Target, a DUF1990 domain-containing protein: MEVRMGDWLAMSVDDSYQRGLDGALPAWHHRERHSIHVEATPERALAAALEVRAAEMPLVRALFRLRGLRPDSGGTLLEAMRKDGFEHHADGVYVAIGRPWTPSGGLRPAADFAAFDEPGFAKMALEFRAVPERDGSRLETETRVFLTNAAARRRFARYWLVVRPFSGLVRRSWLTAARKRAETRRPRL

Starting antibody Fv (heavy and light chains prefixed H: and L:, each numbered sequentially; target residues unprefixed): VH: QVHLEESGGGLVKPGGSLRLSCVASGFGYFFNTESWIRQAPGKGLEWLSYIMSFPGITSNADSMKGRFTISRDNARSSLYLQVHSLRVEDTAVYYCARKGGYDKEEGNRFRHWGQGTLVTVSS VL: QSALTQPPSASGTPGQRVTISCSGSSSNIGDDDVHWYQQLPGTAPKLLIYSNNNRPSGVPDRFSGSRSGTSASLAISGLRSEDEADYYCAADDEDLDLMVFGTGTKVTVL

In silico complex, binder last:
């Protein structure tokens, strides 16, 4: 018999100071935060976010098709990000190390993410979490990027100018789809 | 299985134009990079251009500027290289190549190459 | 116009070790990973080594790579007749915003 992770890591609805992303990547050069109110429990809101598929975001799906991306029709967006090199780090936290501004991508193993300090890289961390809010929950997502030297910082900044508008659209659409998914399964009130 | 197949090569006179095509079978990911490479007879490999599917960033070698254009048609799962103002020194086998982009093994390399299409520029 | 320099040829007898150098600059090998391609006569290149020293599935362990400073090296130990091919190093070049290839090395098995 094994102890399930969930028995020890139940999300505290009272713990607004959770150390997830702050533990993984406390310093950053770029940060993107989004949130949405969901008329569902924090547990249901978070589960819905992790289950969203590209088909549930028609504007983003159309944009992916214009860009030549073919989302996996059987998988979730989170599974697609894991296929792009994101590794599970802690509850709700996913991390990656690479050079996304290069054609080869420069991916590195993220098992020792916090200690990684080789110059010329982006350390990237993503979190989903949900906290109680009046009449439901607040579903939040945050992405942080730390660049390991000045050259990486300049190169990522140029790359990010192109990527930022699309990233924001994807994140807002993701949260909207998660809300619809969570609220469809459970009537409000 | 990922499979890449080039076409559109052939004999053309100097100053002519061709459109090279590369059809990919398989599926895309968020961060997918596709490229054209050429190899003149008896010579080495030359990287010509790439396109990152997201966010649509392209880059071209200086030898291509003004004459070659990389593009993609997602409805046909096709990568194109439009070549104009061809010169004899453009005679080469043209390859397409694709980076897998979904794990550490795939995301750091161009593993998938087509077999090439020959372009001969001759009067 | 190639940013990476390799010796034009290398040779050895079966069982010997052959080393191929690849010399670049701070904008490519100095900042980025090195990959190696094998091209057998009449075929498309195949990936041999990626990210400096990793072998893809199916590549024998007698092929190894390393990177130091602005240089890289491919070693073939236990040389075999089927290793007779052209070998190219490659790296992203962050000044050119493109990958660059080495000049290529023809390996001959004597």
């Amino acid at each position: 018999m094994e102890v399930r992770m969930g028995d020890w890591l139940a999300m505290s609805v009272d713990d607004s100071y959770q150390r997830g992303l702050d533990g993984a990547l406390p310093a950053w050069h770029h940060r993107e935060r989004h949130s949405i109110h969901v008329e569902a429990t924090p547990e249901r809101a978070l589960a819905a976010a992790l289950e969203v598929r590209a088909a549930e975001m028609p504007l983003v799906r159309a944009l992916f098709r214009l860009r030549g991306l073919r989302p996996d029709s059987g998988g979730t967006l989170l599974e697609a990000m894991r296929k792009d090199g994101f590794e599970h780090h802690a509850d709700g936290v996913y991390v990656a190390i690479g050079r996304p501004w290069t054609p080869s991508g420069g991916l590195r193993p993220a098992a020792d993410f916090a200690a990684f300090d080789e110059p010329g890289f982006a350390k990237m961390a993503l979190e989903f979490r949900a906290v109680p809010e009046r009449d439901g929950s607040r579903l939040e997502t945050e992405t942080r990027v730390f660049l390991t030297n000045a050259a990486a910082r300049r190169r990522f900044a140029r790359y990010w100018l192109v990527v930022r508008p699309f990233s924001g659209l994807v994140r807002r659409s993701w949260l909207t789809a998660a809300r619809k998914r969570a609220e469809t399964r459970r009537p409000r009130l | 299985q990922v499979h890449l197949e080039e076409s559109g090569g052939g004999l053309v006179k100097p100053g002519g134009s061709l459109r090279l095509s590369c059809v990919a079978s398989g599926f895309g990911y968020f961060f997918n990079t596709e490229s054209w490479i050429r190899q003149a007879p008896g010579k080495g490999l030359e990287w010509l251009s790439y396109i990152m599917s997201f966010p649509g960033i392209t880059s071209n070698a200086d030898s291509m500027k003004g004459r070659f254009t990389i593009s993609r048609d997602n409805a046909r799962s096709s990568l194109y290289l439009q070549v104009h103002s061809l010169r004899v020194e453009d005679t080469a086998v043209y390859y397409c190549a694709r980076k897998g982009g979904y794990d550490k093994e795939e995301g750091n390399r161009f593993r998938h190459w087509g077999q090439g299409t020959l372009v001969t520029v001759s009067s | 116009q190639s940013a990476l320099t390799q010796p034009p040829s290398a040779s050895g007898t079966p069982g010997q070790r052959v080393t191929i150098s690849c010399s670049g600059s701070s904008s490519n090998i100095g900042d980025d990973d090195v990959h190696w391609y094998q091209q057998l006569p009449g075929t498309a290149p195949k990936l041999l080594i990626y990210s400096n020293n990793n072998r893809p599935s199916g590549v024998p362990d007698r092929f190894s790579g390393s990177r130091s400073g602005t240089s890289a090296s491919l070693a073939i130990s236990g040389l075999r007749s089927e290793d007779e091919a052209d070998y190219y190093c490659a790296a992203d070049d962050e000044d050119l915003d493109l990958m660059v290839f080495g000049t290529g090395t023809k390996v001959t098995v004597l």

All structures described here, and all gains, losses and neutral effects, are computed rather than measured.

## Step 1: H:R109->L/L:D32->H

Should the binder carry H:R109->L/L:D32->H, its affinity is predicted to rise. H:R109, in CDR-H3, has no lasting partner, whereas leucine rests against S104. In CDR-L1, histidine stays against R99 but trades the aspartate's salt bridge for a hydrogen bond. H:K99 also gains a hydrogen bond to the S104 backbone. A closer fit around that loop may explain the gain, though neither mutation is tested alone. Both enter the current lead.

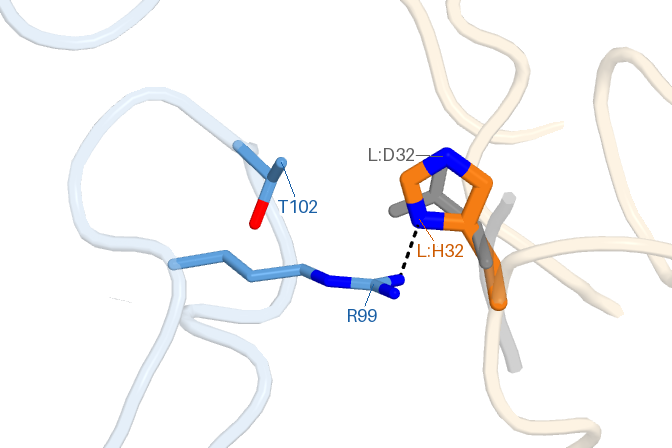
L:D32->H beside R99 and T102, with the old side chain gray, the new one orange and target residues blue. Dashes in these pictures mark polar contacts in a single prediction; a bond that most other predictions lack is treated as absent in the text.

## Step 2: H:M52->F/H:F110->G

The H:M52->F/H:F110->G variant is one to drop, with far worse predicted binding. H:M52, in CDR-H2, lies against W101 and T102, while H:F110 only grazes P103. The variant cannot be placed reliably on the target, so there are no new contacts to interpret. A rigid ring may fit poorly where methionine flexes, or glycine may leave CDR-H3 unsupported.

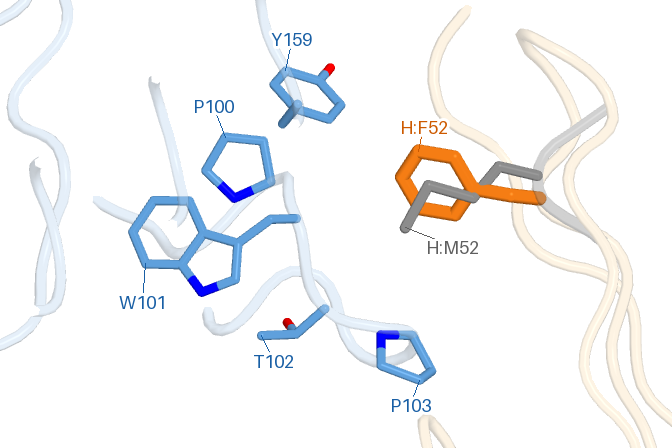
H:M52->F near W101, T102 and P103.

## Step 3: H:F54->L/L:E94->L

For H:F54->L/L:E94->L, the computed call is weaker binding than the current lead. H:L54 keeps the phenylalanine's contact with F166 and adds R67. In CDR-L3, L:L94 still touches R155, but a hydrocarbon cannot reproduce glutamate's salt bridge to it or its hydrogen bond to W101. Those polar losses are a plausible cause, and neither mutation is kept.

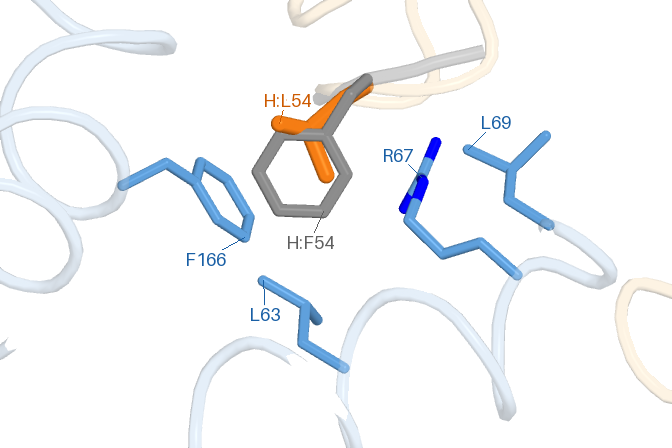
H:F54->L near R67, L69 and F166.

## Step 4: H:Y29->F/H:N108->I

Given H:Y29->F/H:N108->I, modelled binding drops sharply. H:Y29, in CDR-H1, lies against D72; without its hydroxyl, the ring moves among hydrophobic F64, L77 and V170. That sounds favorable, but neighboring H:F30 loses F64, suggesting that the rings compete. H:I108 touches L107 as the asparagine does. The current lead stands.

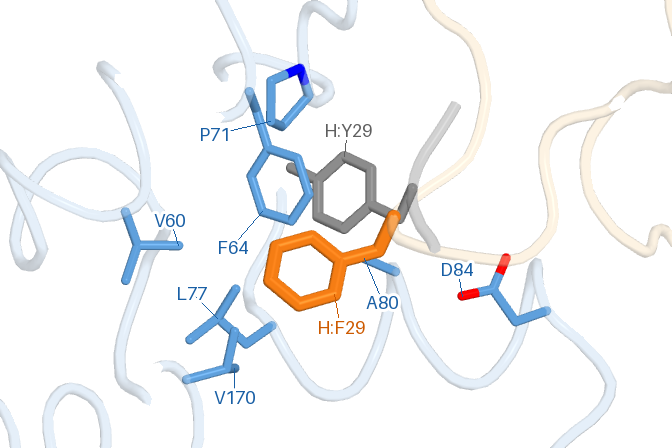
H:Y29->F near F64, L77 and V170.

## Step 5: H:M52->L/H:Y102->M

Built from the current lead, the H:M52->L/H:Y102->M variant is predicted to be much the weaker binder. Leucine gives up W101 and T102 and only brushes P100 and Y159. In CDR-H3, H:Y102 spans K83, G85 and L107 and makes a backbone hydrogen bond with K83; methionine retains only L107. H:K99 also loses its bonds to the P103 and S104 backbone. Both loops appear to loosen, and the pair is discarded.

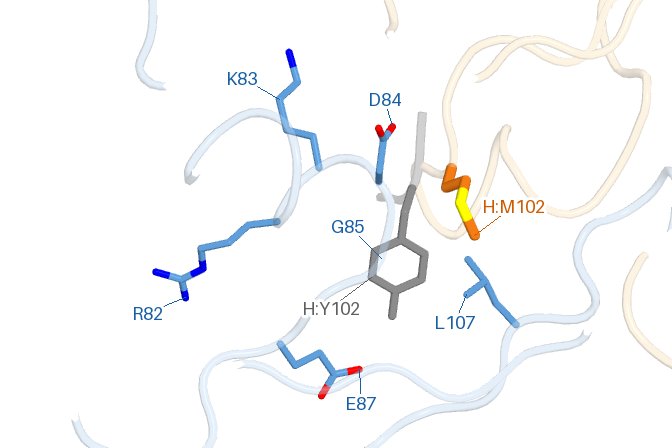
H:Y102->M near K83, G85 and L107.

## Step 6: H:F27->Y/L:D92->S

Should the binder carry H:F27->Y/L:D92->S, its affinity is expected to fall steeply. H:F27 lies against L69 and D72, while L:D92 hydrogen-bonds to T102 and S104. Serine, shorter and uncharged, may be unable to bridge those hydroxyls, but no dependable model of this complex emerges to show it. Neither mutation goes forward.

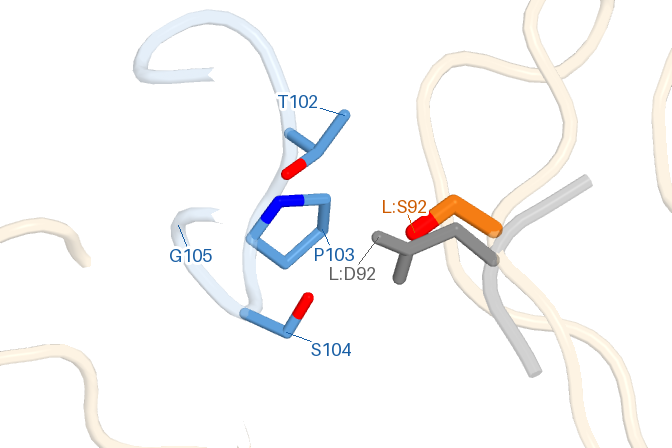
L:D92->S beside T102, P103 and S104.

## Step 7: H:T33->F/H:Y50->I

The H:T33->F/H:Y50->I variant is rejected, as it is predicted to bind far worse. Both positions face P103, which H:Y50 presses against and H:T33 skims. Both replacements touch it too, yet H:M52 loses W101 and T102, and H:P55 loses V163. Moving the aromatic bulk may shift CDR-H2, although the contacts do not clearly explain so large a decline.

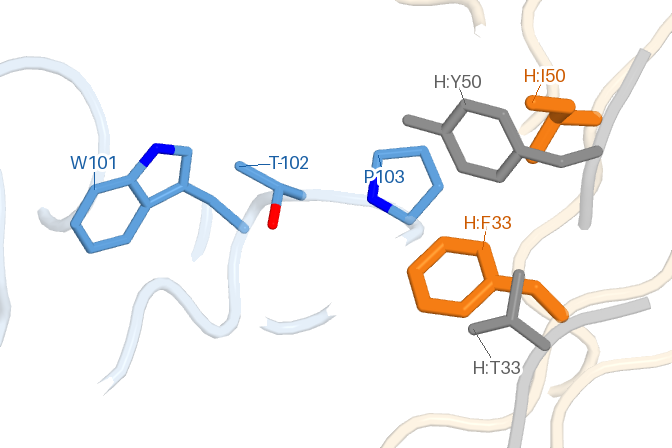
H:T33->F/H:Y50->I beside W101, T102 and P103.

## Step 8: H:M52->Y/H:N108->F

For H:M52->Y/H:N108->F, the prediction is weakened binding, so the current lead stays. Tyrosine contacts P103 instead of W101 and T102, while nearby H:P55 and H:I57 lose V163 and Y159, respectively. H:F108 finds no partner beyond the asparagine's L107. Together with steps 2 and 5, this suggests that slender methionine suits H:52, though each replacement comes with another mutation.

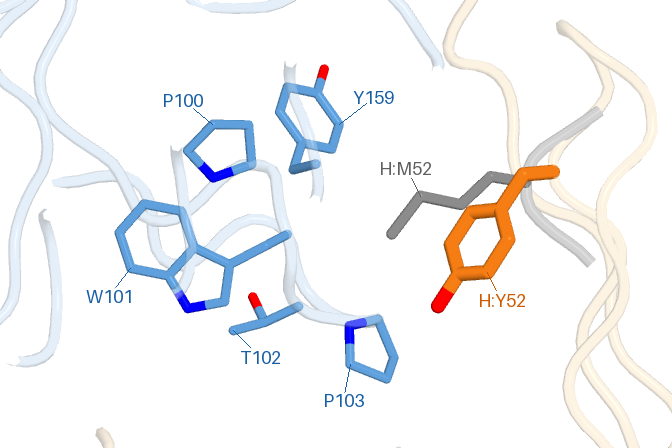
H:M52->Y near W101, T102, P103 and Y159.

## Step 9: H:F31->L/H:S53->V

Given H:F31->L/H:S53->V, predicted binding rises. Leucine preserves the phenylalanine's contact with D84 and adds a hydrogen bond to it through its own backbone. Valine keeps serine's contact with L69 and also reaches R67, plausibly because its methyl groups suit a leucine and the nonpolar stem of an arginine. Either mutation could be responsible, and both join the current lead.

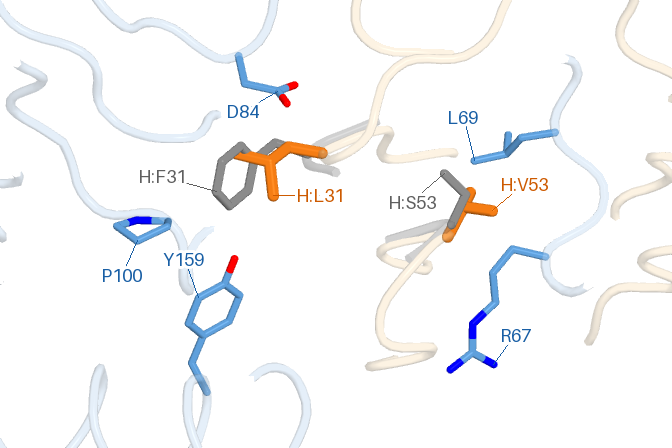
H:F31->L/H:S53->V near R67, L69 and D84.

## Step 10: H:Y50->F/L:E94->Y

The H:Y50->F/L:E94->Y variant, derived from the current lead, is modelled as the weaker binder and set aside. H:F50 still meets P103 without the hydroxyl. L:Y94 rests against R155 but forfeits the salt bridge and the hydrogen bonds to R155 and W101. The resemblance to step 3 suggests that this site rewards a carboxylate over simple bulk.

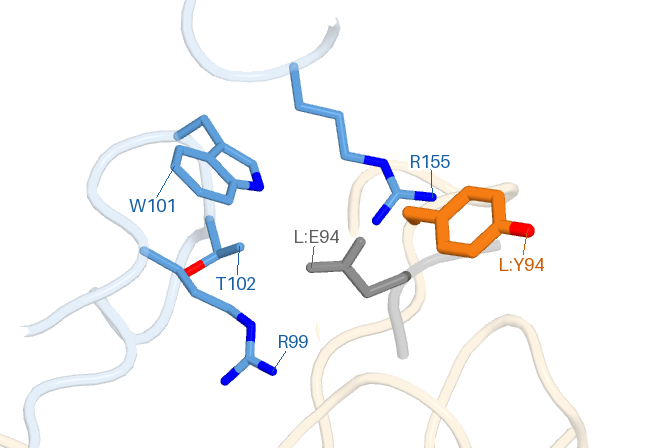
L:E94->Y near W101 and R155.

## Step 11: H:G26->T/H:I57->L

With H:G26->T/H:I57->L, affinity is predicted to hold about steady. Threonine turns a glancing approach to R70 into real contact, but H:F27 loses R70 and P71. Leucine keeps isoleucine's contact with V162 and lets go of Y159. Gains and losses may cancel, and the current lead is unchanged.

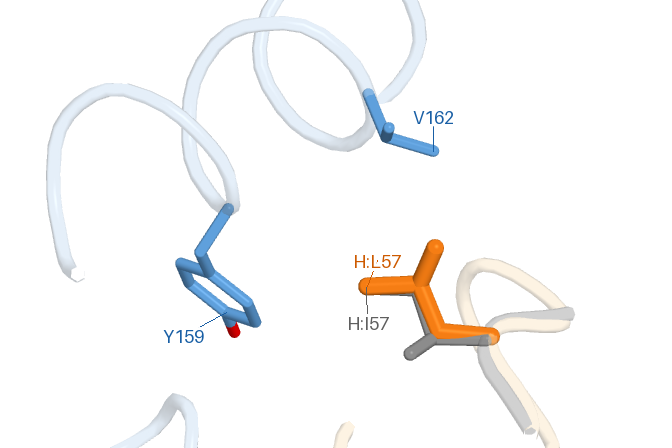
H:I57->L beside Y159 and V162.

## Step 12: H:Y29->Q/H:G101->H

The H:Y29->Q/H:G101->H variant is dropped, with worse expected binding. H:Y29 now lies against K83, whereas glutamine finds no stable partner. Histidine reaches K83, which glycine hardly meets, but H:F27 loses P71 and D72, and H:G28 loses its backbone hydrogen bond with R70. The new contact seemingly fails to offset a looser CDR-H1.

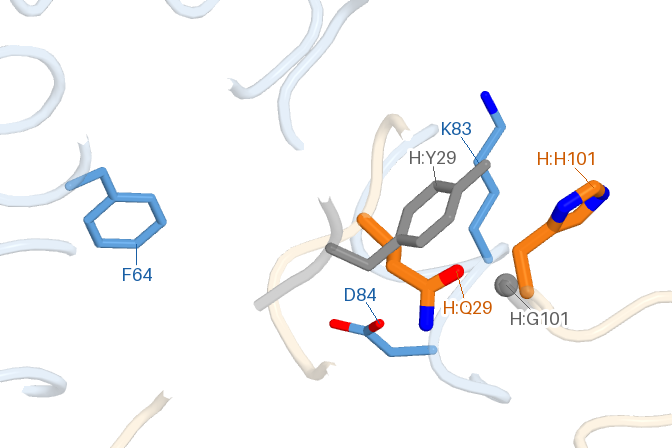
H:Y29->Q/H:G101->H near F64, K83 and D84.

## Step 13: H:T33->S/L:D31->E

For H:T33->S/L:D31->E, the computed call is essentially unchanged binding. The longer glutamate keeps the backbone hydrogen bond to R99 and adds a salt bridge with R155. Serine, lacking threonine's methyl, nearly loses P103, and H:M52 slips off W101 and T102. Better charge pairing may be offset by poorer packing. Neither mutation is retained.

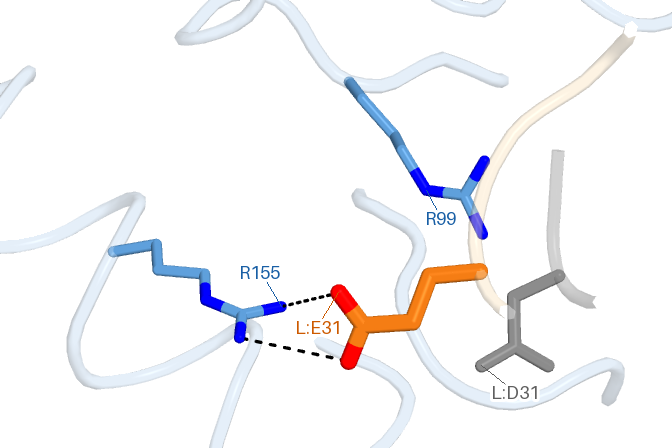
L:D31->E beside R99 and R155.

## Step 14: H:Y29->G/H:T33->V

Given H:Y29->G/H:T33->V, modelled binding rises. Glycine surrenders most of the tyrosine's contact with K83, but H:F27 leaves D72 and settles against L69, A80 and K83. Glycine may give the loop room and flexibility that phenylalanine and glutamine do not. Valine, shaped like threonine but nonpolar, stays against the P103 ring. Their contributions cannot be separated, and both are kept.

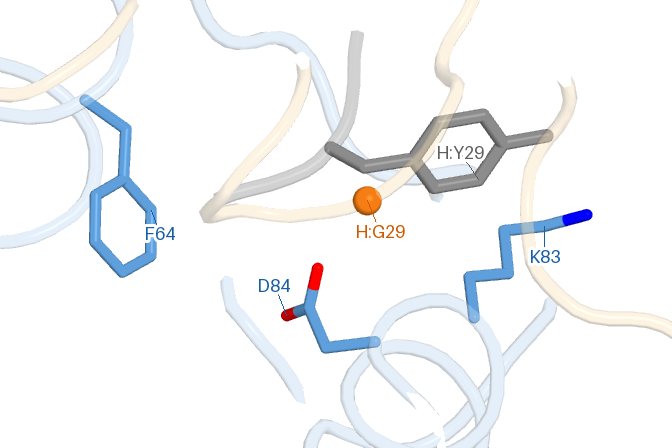
H:Y29->G near F64, K83 and D84.

## What the predictions favor

The best design carries H:Y29->G/H:F31->L/H:T33->V/H:S53->V/H:R109->L/L:D32->H and is predicted to bind far better than the start.

Its sequence: VH: QVHLEESGGGLVKPGGSLRLSCVASGFGGFLNVESWIRQAPGKGLEWLSYIMVFPGITSNADSMKGRFTISRDNARSSLYLQVHSLRVEDTAVYYCARKGGYDKEEGNLFRHWGQGTLVTVSS VL: QSALTQPPSASGTPGQRVTISCSGSSSNIGDHDVHWYQQLPGTAPKLLIYSNNNRPSGVPDRFSGSRSGTSASLAISGLRSEDEADYYCAADDEDLDLMVFGTGTKVTVL

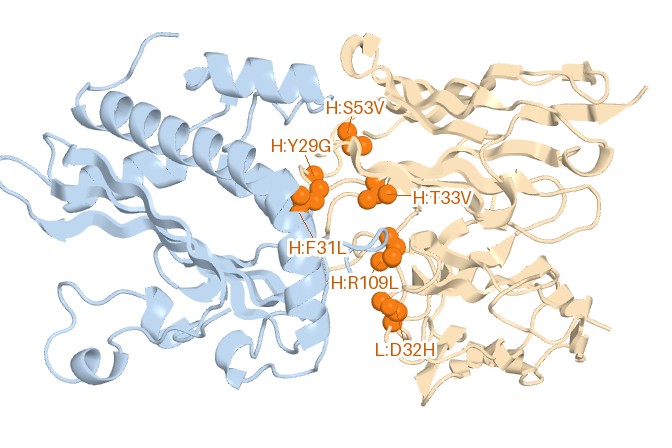
The final complex, with the target pale blue, the binder pale orange and side chains that differ from the start as orange spheres.

Because mutations come in pairs, the preferences at single positions are inferences. Around the target loop from W101 to S104, the predictions favor small to medium nonpolar side chains at H:33, H:52 and H:109, alongside the H:Y50 ring and hydrogen bonds from L:D92 and H:K99. Nearby arginines suit acidic or polar partners: L:E94 for R155, L:D33 for R108 and L:H32 for R99.

Elsewhere, aromatics carry the interface. H:F27, H:F30 and H:F54 cover the surface around F64, L69, A80 and F166, and H:Y102 links K83 with L107. They appear to fare best with glycine at H:29 and aliphatic neighbors at H:31 and H:53.

The predictions argue against removing the carboxylates at L:92 and L:94, replacing H:M52 or H:Y102, stripping the ring from H:F110, or adding bulky hydrophobes at H:33 and H:108. They also caution against any new contact that displaces a well-placed neighbor.